The target is a type VII secretion target from Micromonosporaceae.

Target sequence: METQVDPAVLDAAAGKCGDLGQRLGQAVAAVQPDSRAAVAGLGSGFLLRSALERVLASRVDEFGKFERYLGKVGEALTATAADYRRSDEVSADRFAFLREG

Starting minibinder sequence: SIEEEAEKLKERIKEIKTEKDEKAEDIAEEYGLSDEDAKLLKKVIGAIFLLAVAPDIKAFFKQVKKKGASDKEIKDLEERFAKVIEKL

Predicted starting complex, target first:
Amino acid sequence: METQVDPAVLDAAAGKCGDLGQRLGQAVAAVQPDSRAAVAGLGSGFLLRSALERVLASRVDEFGKFERYLGKVGEALTATAADYRRSDEVSADRFAFLREG
Amino acid sequence: SIEEEAEKLKERIKEIKTEKDEKAEDIAEEYGLSDEDAKLLKKVIGAIFLLAVAPDIKAFFKQVKKKGASDKEIKDLEERFAKVIEKL
């Protein structure tokens, strides 16, 4: 009998973290070349081009941080699932030992 | 008029952002994100959608120049839209 938390549920949640990161990464990759072309096409309007470049760069940077965060959450969920499995094995072994004794 | 076209552009930028904020909320619900993570997602998706307006901004300024706007008028409009963009 496993614990209250099913490790497979934690592993599935880790998979969702990876899936979201991949989905967002594909969306960003599809947009970045068009972004640079559109900004360059605004000509030499210093204030407007500068503002757009700053906002877009900030948002892309925030995506990078978010993508890394999702990776760490997925790793933590996988590690927690492994801990639960190991804890169940230790409890089962102790119970089997005591019954034999 | 130039002022009417400027207001239309501002409204289009606002509509596009609203549309994409709603999409970000749908994705956040799909993946069960916390409120903090949902805020980050909105910013990321919002950046993708700001690109949708860059051609419209370029077209607006091309039209304004074609209609004979002075360098001062163009600079004032650029400052105006820089502020709009920074509030997004």

All structures and binding outcomes described here are computed predictions, not measurements.

## Candidate 1: F61V and A82S

Binder residues F61, in helix 2, and A82, in helix 3, both rest against the target's L48. With F61V and A82S, predicted affinity is essentially unchanged. V61 touches the target's L42 instead, as does the binder's K58, while S82 only grazes L47, L48 and A51. The gains may offset the losses. The starting design remains the best design so far.

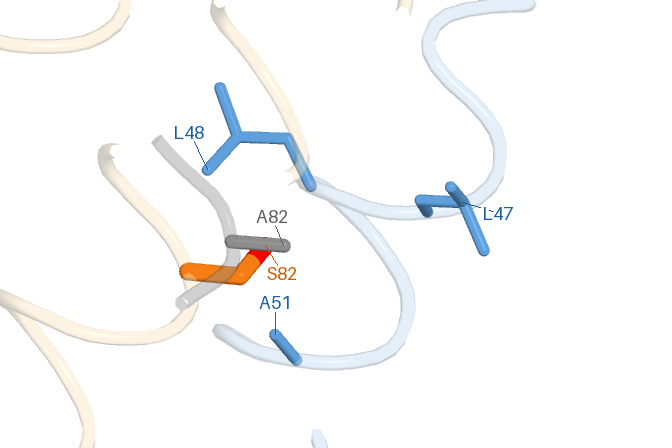
A82S beside target L47, L48 and A51, with the old side chain in gray, the new one in orange and target residues in blue. Dashes in these pictures mark polar contacts in a single prediction; the discussion ignores those that don't recur across predictions.

## Candidate 2: E30K

E30, in binder helix 1, forms a salt bridge with the target's R23. The E30K variant is expected to be a weaker binder, and the model cannot place it reliably on the target. Lysine would set a positive charge beside the arginine, probably turning attraction into repulsion. E30 stays.

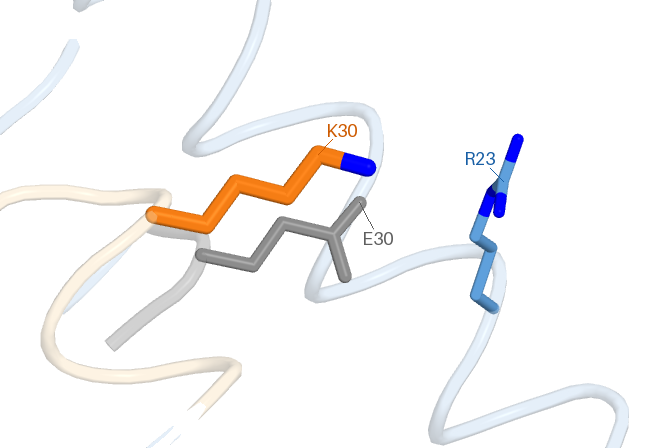
E30K near target R23.

## Candidate 3: I27E and F61W

I27E changes a helix 1 residue that lies against the target's R23, and F61W enlarges the ring that meets its L48. By the model, this candidate is less likely to bind, and its position is uncertain. Glutamate offers less nonpolar surface to the arginine's long stem, and tryptophan may be too bulky, but the two effects cannot be separated. Neither mutation is kept.

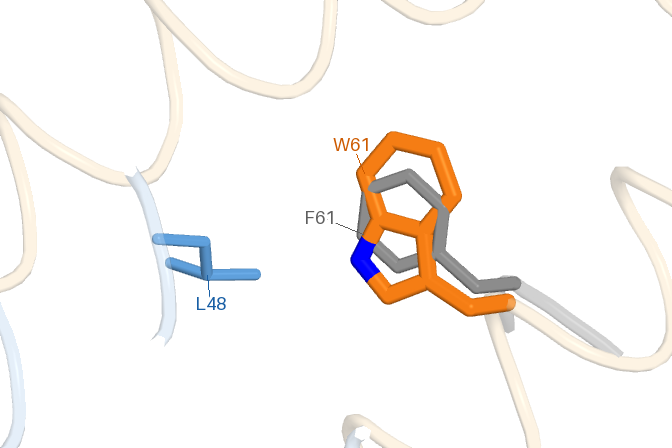
F61W near target L48, with the variant laid onto the earlier design's pose.

## Candidate 4: E30Y

E30Y puts an uncharged aromatic ring in place of the glutamate paired with the target's R23. Predicted affinity decreases, and no dependable bound structure emerges. Since a neutral replacement fares poorly as well as a positive one, the salt bridge itself seems to matter. E30 is retained.

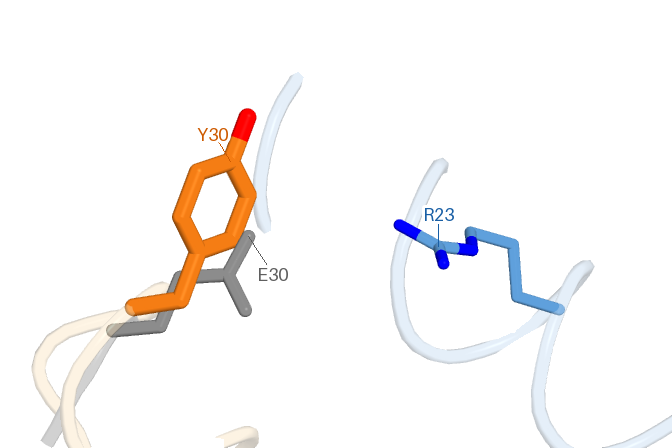
E30Y near target R23.

## Candidate 5: A47S and V84L

A47, in binder helix 2, touches the target's R59, while V84, in helix 3, has no lasting contact with the target. With A47S and V84L, the design is predicted to bind more tightly.

S47 still touches R59, and L84 makes no steady contact either. Elsewhere, the binder's K43 now meets the target's E62, while the backbone of its L88 loses a hydrogen bond to R59. These changes do not clearly explain the gain, and neither mutation can be credited alone. This becomes the best design so far, and both are carried forward.

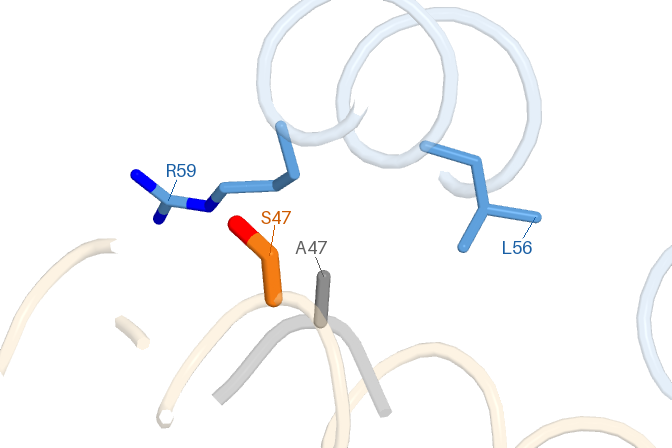
A47S beside target L56 and R59.

## Candidate 6: I27N and Y31F

In binder helix 1, I27 leans on the target's R23, and Y31 covers its K16 and L20 while hydrogen-bonding to D19. I27N with Y31F is expected to give a much weaker binder, with no trustworthy placement. Asparagine gives up hydrophobic surface and phenylalanine lacks tyrosine's hydroxyl, so either could loosen this helix's hold. Both are dropped.

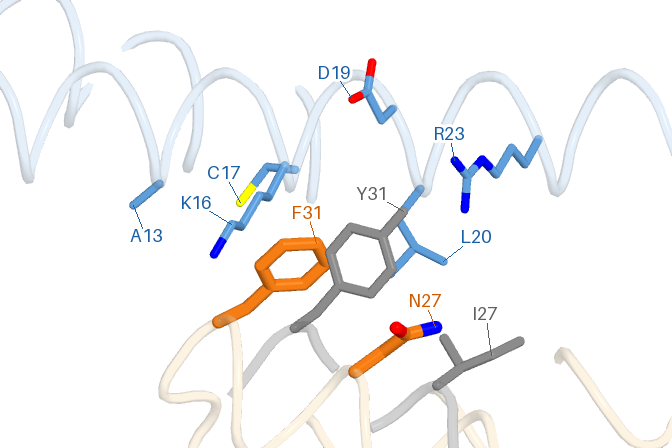
Y31F and I27N among target A13, K16, C17, D19, L20 and R23.

## Candidate 7: S47A and P55R

S47A restores alanine beside the target's R59, and P55R replaces a helix 2 proline that sits against its D34 and A38. Predicted affinity decreases.

A47 still touches R59, but R55 only brushes D34 and A38. The binder's E78 gains a hydrogen bond to the backbone of target G45, while its K23 comes near the like-charged target R23. Losing the proline's compact fit may contribute, as may undoing the serine. S47 and P55 stay.

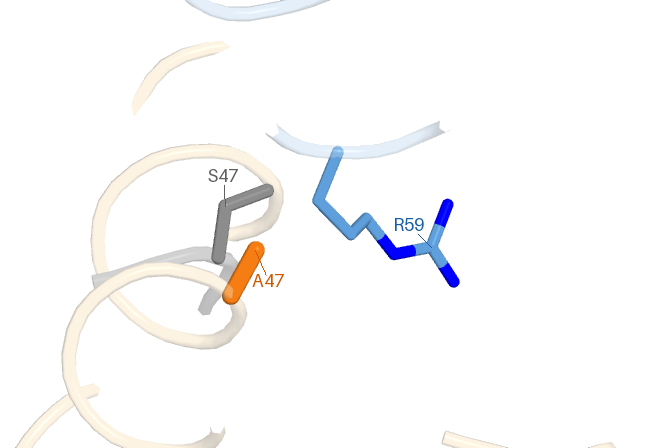
S47A beside target R59.

## Candidate 8: Y31S and V44I

Y31S removes the binder ring that contacts the target's K16, D19 and L20. V44I enlarges a helix 2 residue nestled against its F63 and F66. The model finds this candidate far less likely to bind and settles on no reliable arrangement. Serine probably leaves a gap, and isoleucine might crowd the phenylalanines, though its separate effect is unknown. Neither is adopted.

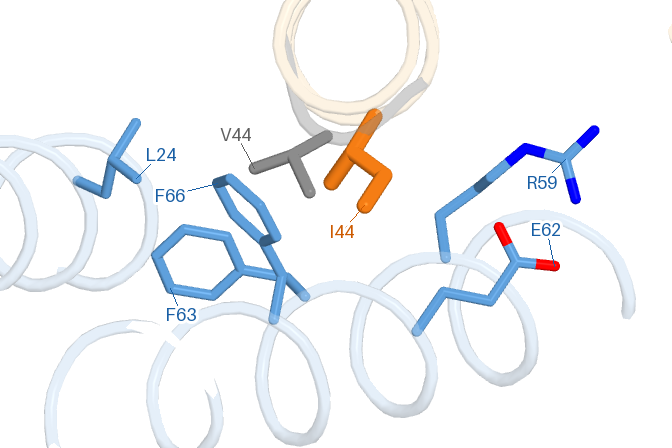
V44I among target L24, R59, E62, F63 and F66.

## Candidate 9: E30W and L50Y

E30W replaces the salt-bridge partner of the target's R23, and L50Y replaces a helix 2 leucine touching its V55. Predicted affinity decreases sharply, leaving the binder's position in doubt. The lost negative charge fits the earlier results at position 30, and tyrosine may also be too large for the leucine's place. Both are set aside.

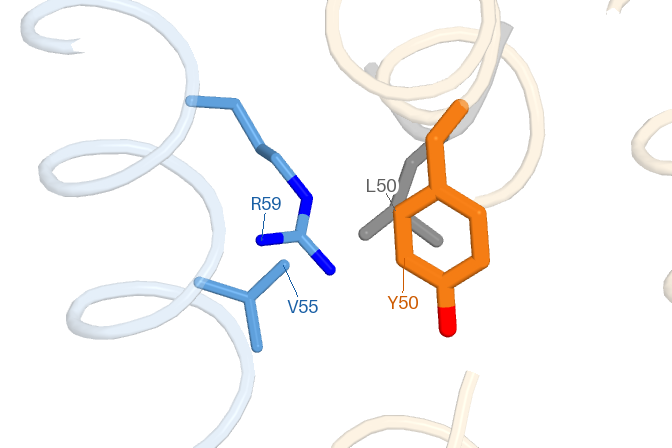
L50Y near target V55 and R59.

## Candidate 10: P55K and E78R

The binder's P55 meets the target's D34 and A38, and E78, in helix 3, lies along its L48. With P55K and E78R, the design is predicted to bind much more weakly, and no convincing complex forms in the model. Both mutations bring long, positive side chains to sites that may suit them poorly, but the cause is unresolved. P55 and E78 remain.

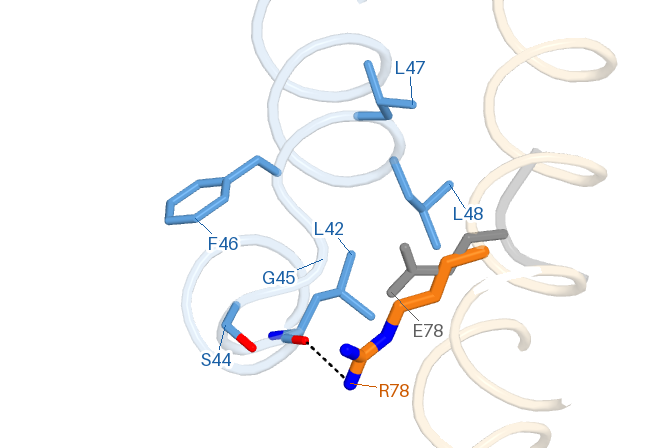
E78R near target L42, S44, G45, F46, L47 and L48.

## Candidate 11: E78A and E86D

E78A and E86D shorten two glutamates in binder helix 3, the first touching the target's L48 and the second forming a salt bridge with its R54. The result is expected to be a weaker binder. A78 still reaches L48, but D86 has no steady partner. Aspartate keeps the charge yet is one carbon shorter, so it probably falls short of R54, although E78A may share the blame. Neither is kept.

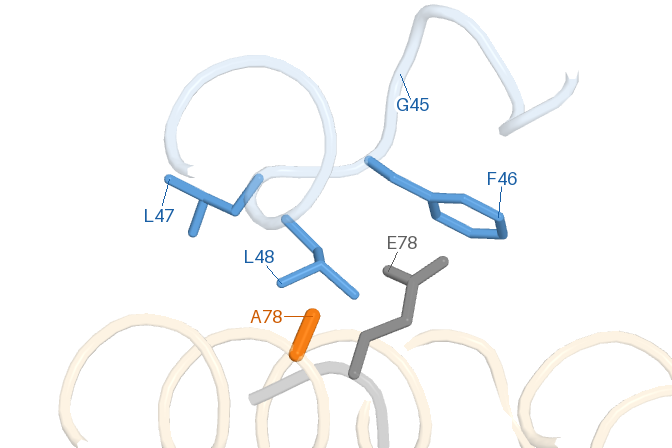
E78A beside target G45, F46, L47 and L48.

## Candidate 12: S47Y and K58W

In binder helix 2, S47 touches the target's R59, and K58 lies over its A38, G41 and L42. S47Y and K58W make both aromatic. Predicted affinity increases.

Y47 reaches across the target's V28, L56, R59, V60 and F63, while W58 covers A37, A38 and G41. The binder's L33, V44 and L50 gain contacts with target L20, L24 and L52, respectively, though L51 loses a backbone hydrogen bond to target S35. Tyrosine appears to fill a largely hydrophobic hollow that serine leaves open, and the small alanines and glycine offer room for tryptophan's flat ring. The gain belongs to the pair, and both enter the new best design so far.

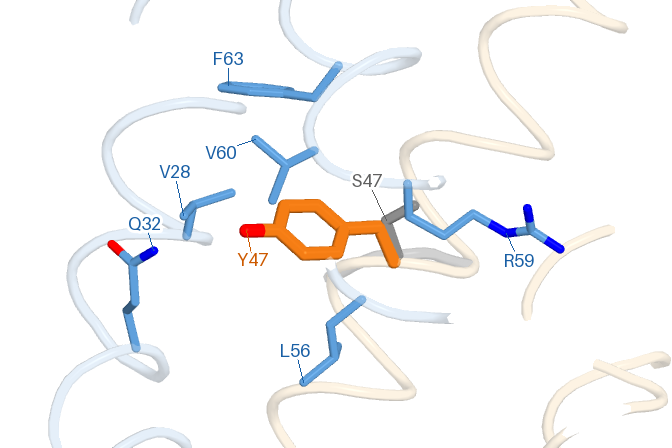
S47Y among target V28, Q32, L56, R59, V60 and F63.

## Candidate 13: Y47I

Y47I alone replaces the binder ring spanning the target's V28, L56, R59, V60 and F63. This candidate is much less likely to bind, by the model, and cannot be positioned with confidence. Hydrophobicity alone is apparently not enough: a short, branched side chain probably cannot match the ring's reach and shape. Y47 stays.

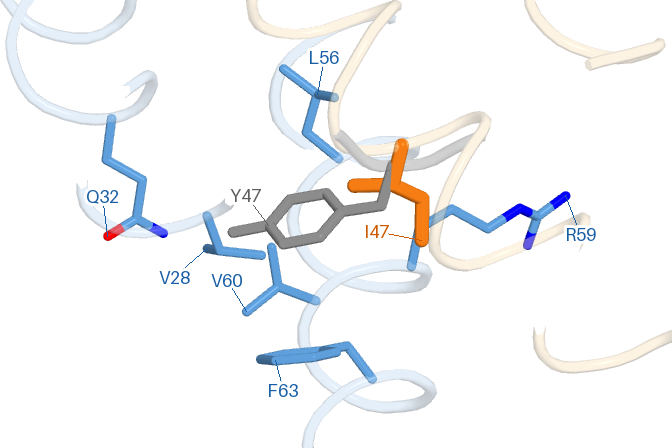
Y47I among target V28, Q32, L56, R59, V60 and F63.

## Candidate 14: Y31S

The binder's Y31 lies against the target's K16, D19 and L20, with a hydrogen bond to D19. With Y31S as the only mutation, the design is predicted to bind far more weakly.

S31 scarcely reaches L20. The binder's neighboring I27 and L33 also lose their contacts with target R23 and L20. Serine has a hydroxyl too, but without the ring it seems unable to hold this end of helix 1 against the target. Y31 is retained.

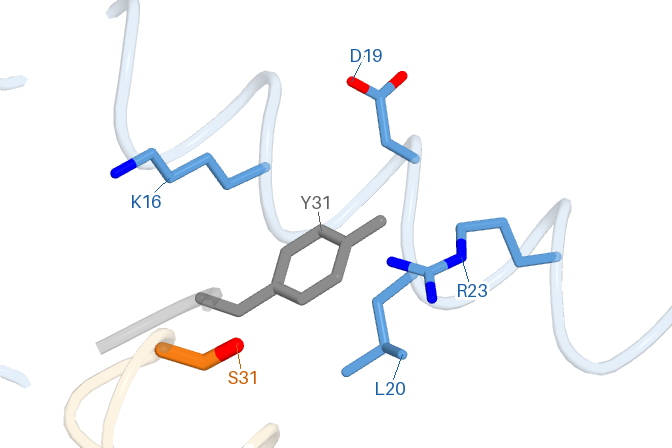
Y31S beside target K16, D19, L20 and R23.

## Candidate 15: I57A and E78Q

I57, in binder helix 2, only skims the target's L42 and L48, while E78 rests on L48. I57A with E78Q is expected to make a much weaker binder.

A57 has no steady target contact, and Q78 touches G45 and L48. Further away, the binder's L50, A82 and I85 lose contacts with target L52, L47 and V55, respectively. I57 may help brace helices 2 and 3 against this hydrophobic stretch, though losing the charge at 78 could also matter. Both mutations are discarded.

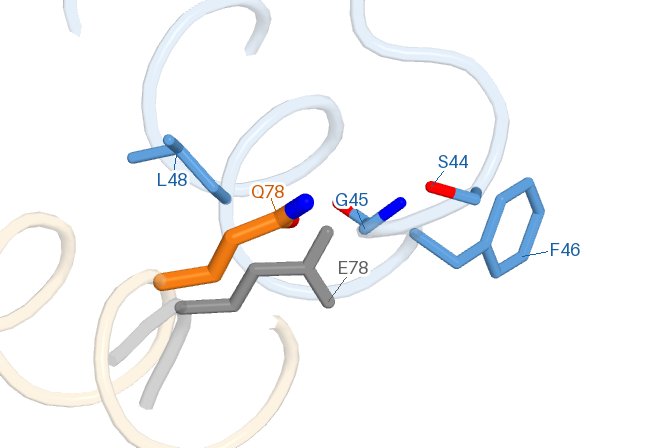
E78Q beside target S44, G45, F46 and L48.

## Candidate 16: L40R

L40, early in binder helix 2, touches the target's F66. With L40R, the design is expected to be a stronger binder. R40 keeps the F66 contact and extends to Y69. Its long stem can stand in for leucine's nonpolar surface, and its positive tip may interact favorably with the aromatic rings. L40R is carried into the best design so far.

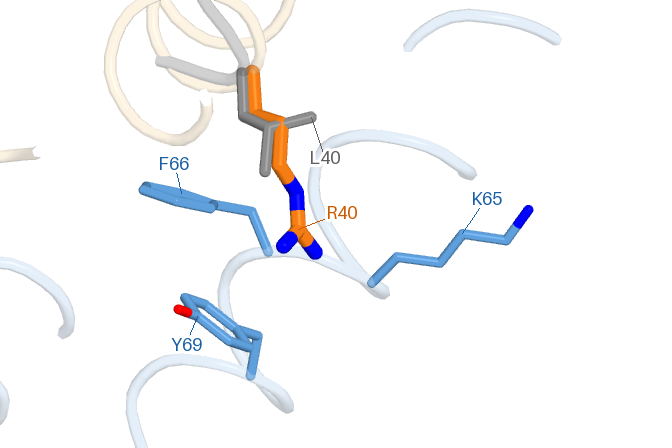
L40R beside target K65, F66 and Y69.

## Candidate 17: Y47I and I48F

The binder's Y47 contacts the target's V28, L56, R59, V60 and F63, and the adjacent I48 touches A27 and V28. Y47I and I48F in effect move the aromatic ring one position along. Predicted affinity decreases steeply.

I47 keeps most of tyrosine's partners and gains a backbone hydrogen bond to target S35, but misses F63. F48 meets A27 and V31. Small contacts appear elsewhere, yet the binder's V44 and L50 lose target L24 and L52. A ring at 48 does not seem to make up for the one removed from 47, so neither mutation is kept.

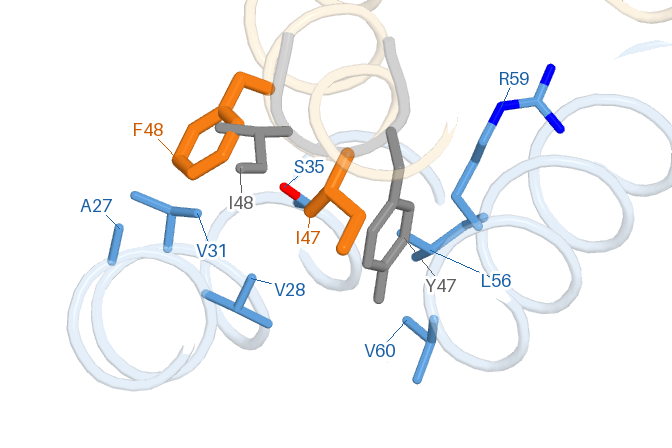
Y47I and I48F among target A27, V28, V31, S35, L56, R59 and V60.

## What the predictions favor

The best design overall is candidate 16, which differs from the start by L40R, A47Y, K58W and V84L. It is predicted to bind far more tightly than the starting design, with a confidently modelled interface.

Final sequence: SIEEEAEKLKERIKEIKTEKDEKAEDIAEEYGLSDEDAKRLKKVIGYIFLLAVAPDIWAFFKQVKKKGASDKEIKDLEERFAKLIEKL

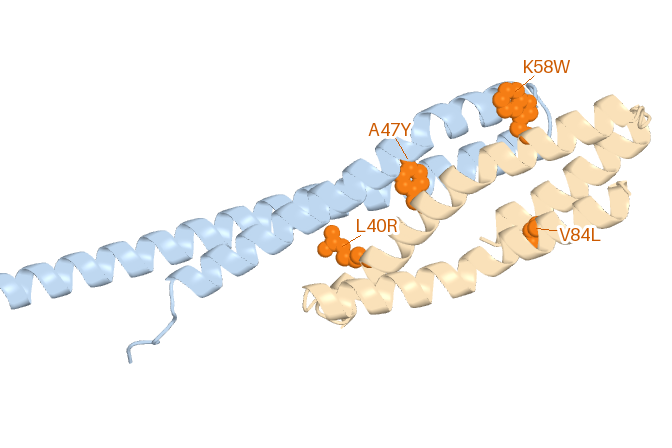
The whole final complex, with the target in pale blue, the binder in pale orange and side chains that differ from the start as orange spheres.

The predictions favor a largely hydrophobic face on binder helix 2, centered on tyrosine at 47 among the target's V28, L56, R59, V60 and F63. Aliphatic residues at 41, 44, 48, 50 and 51 surround it. Toward one end, arginine at 40 suits the target's F66 and Y69. Toward the other, the best design keeps compact P55 and lays W58 over the target's A37, A38 and G41, although tryptophan's separate contribution is untested.

On helix 1, the model prefers tyrosine at 31 over the target's K16 and L20, and glutamate at 30 to pair with its R23, with I27 alongside. On helix 3, A82 and I85 meet the target's hydrophobic stretch from L47 to V55, and glutamate at 86 is long enough to reach its R54.

The clearest things to avoid are isoleucine at 47, serine at 31 and loss of the negative charge at 30, each of which lowers predicted affinity on its own. Polar residues at 27, long positive ones at 55, alanine at 57, aspartate at 86 and replacements for E78 also appear unfavorable, but that evidence comes only from paired mutations.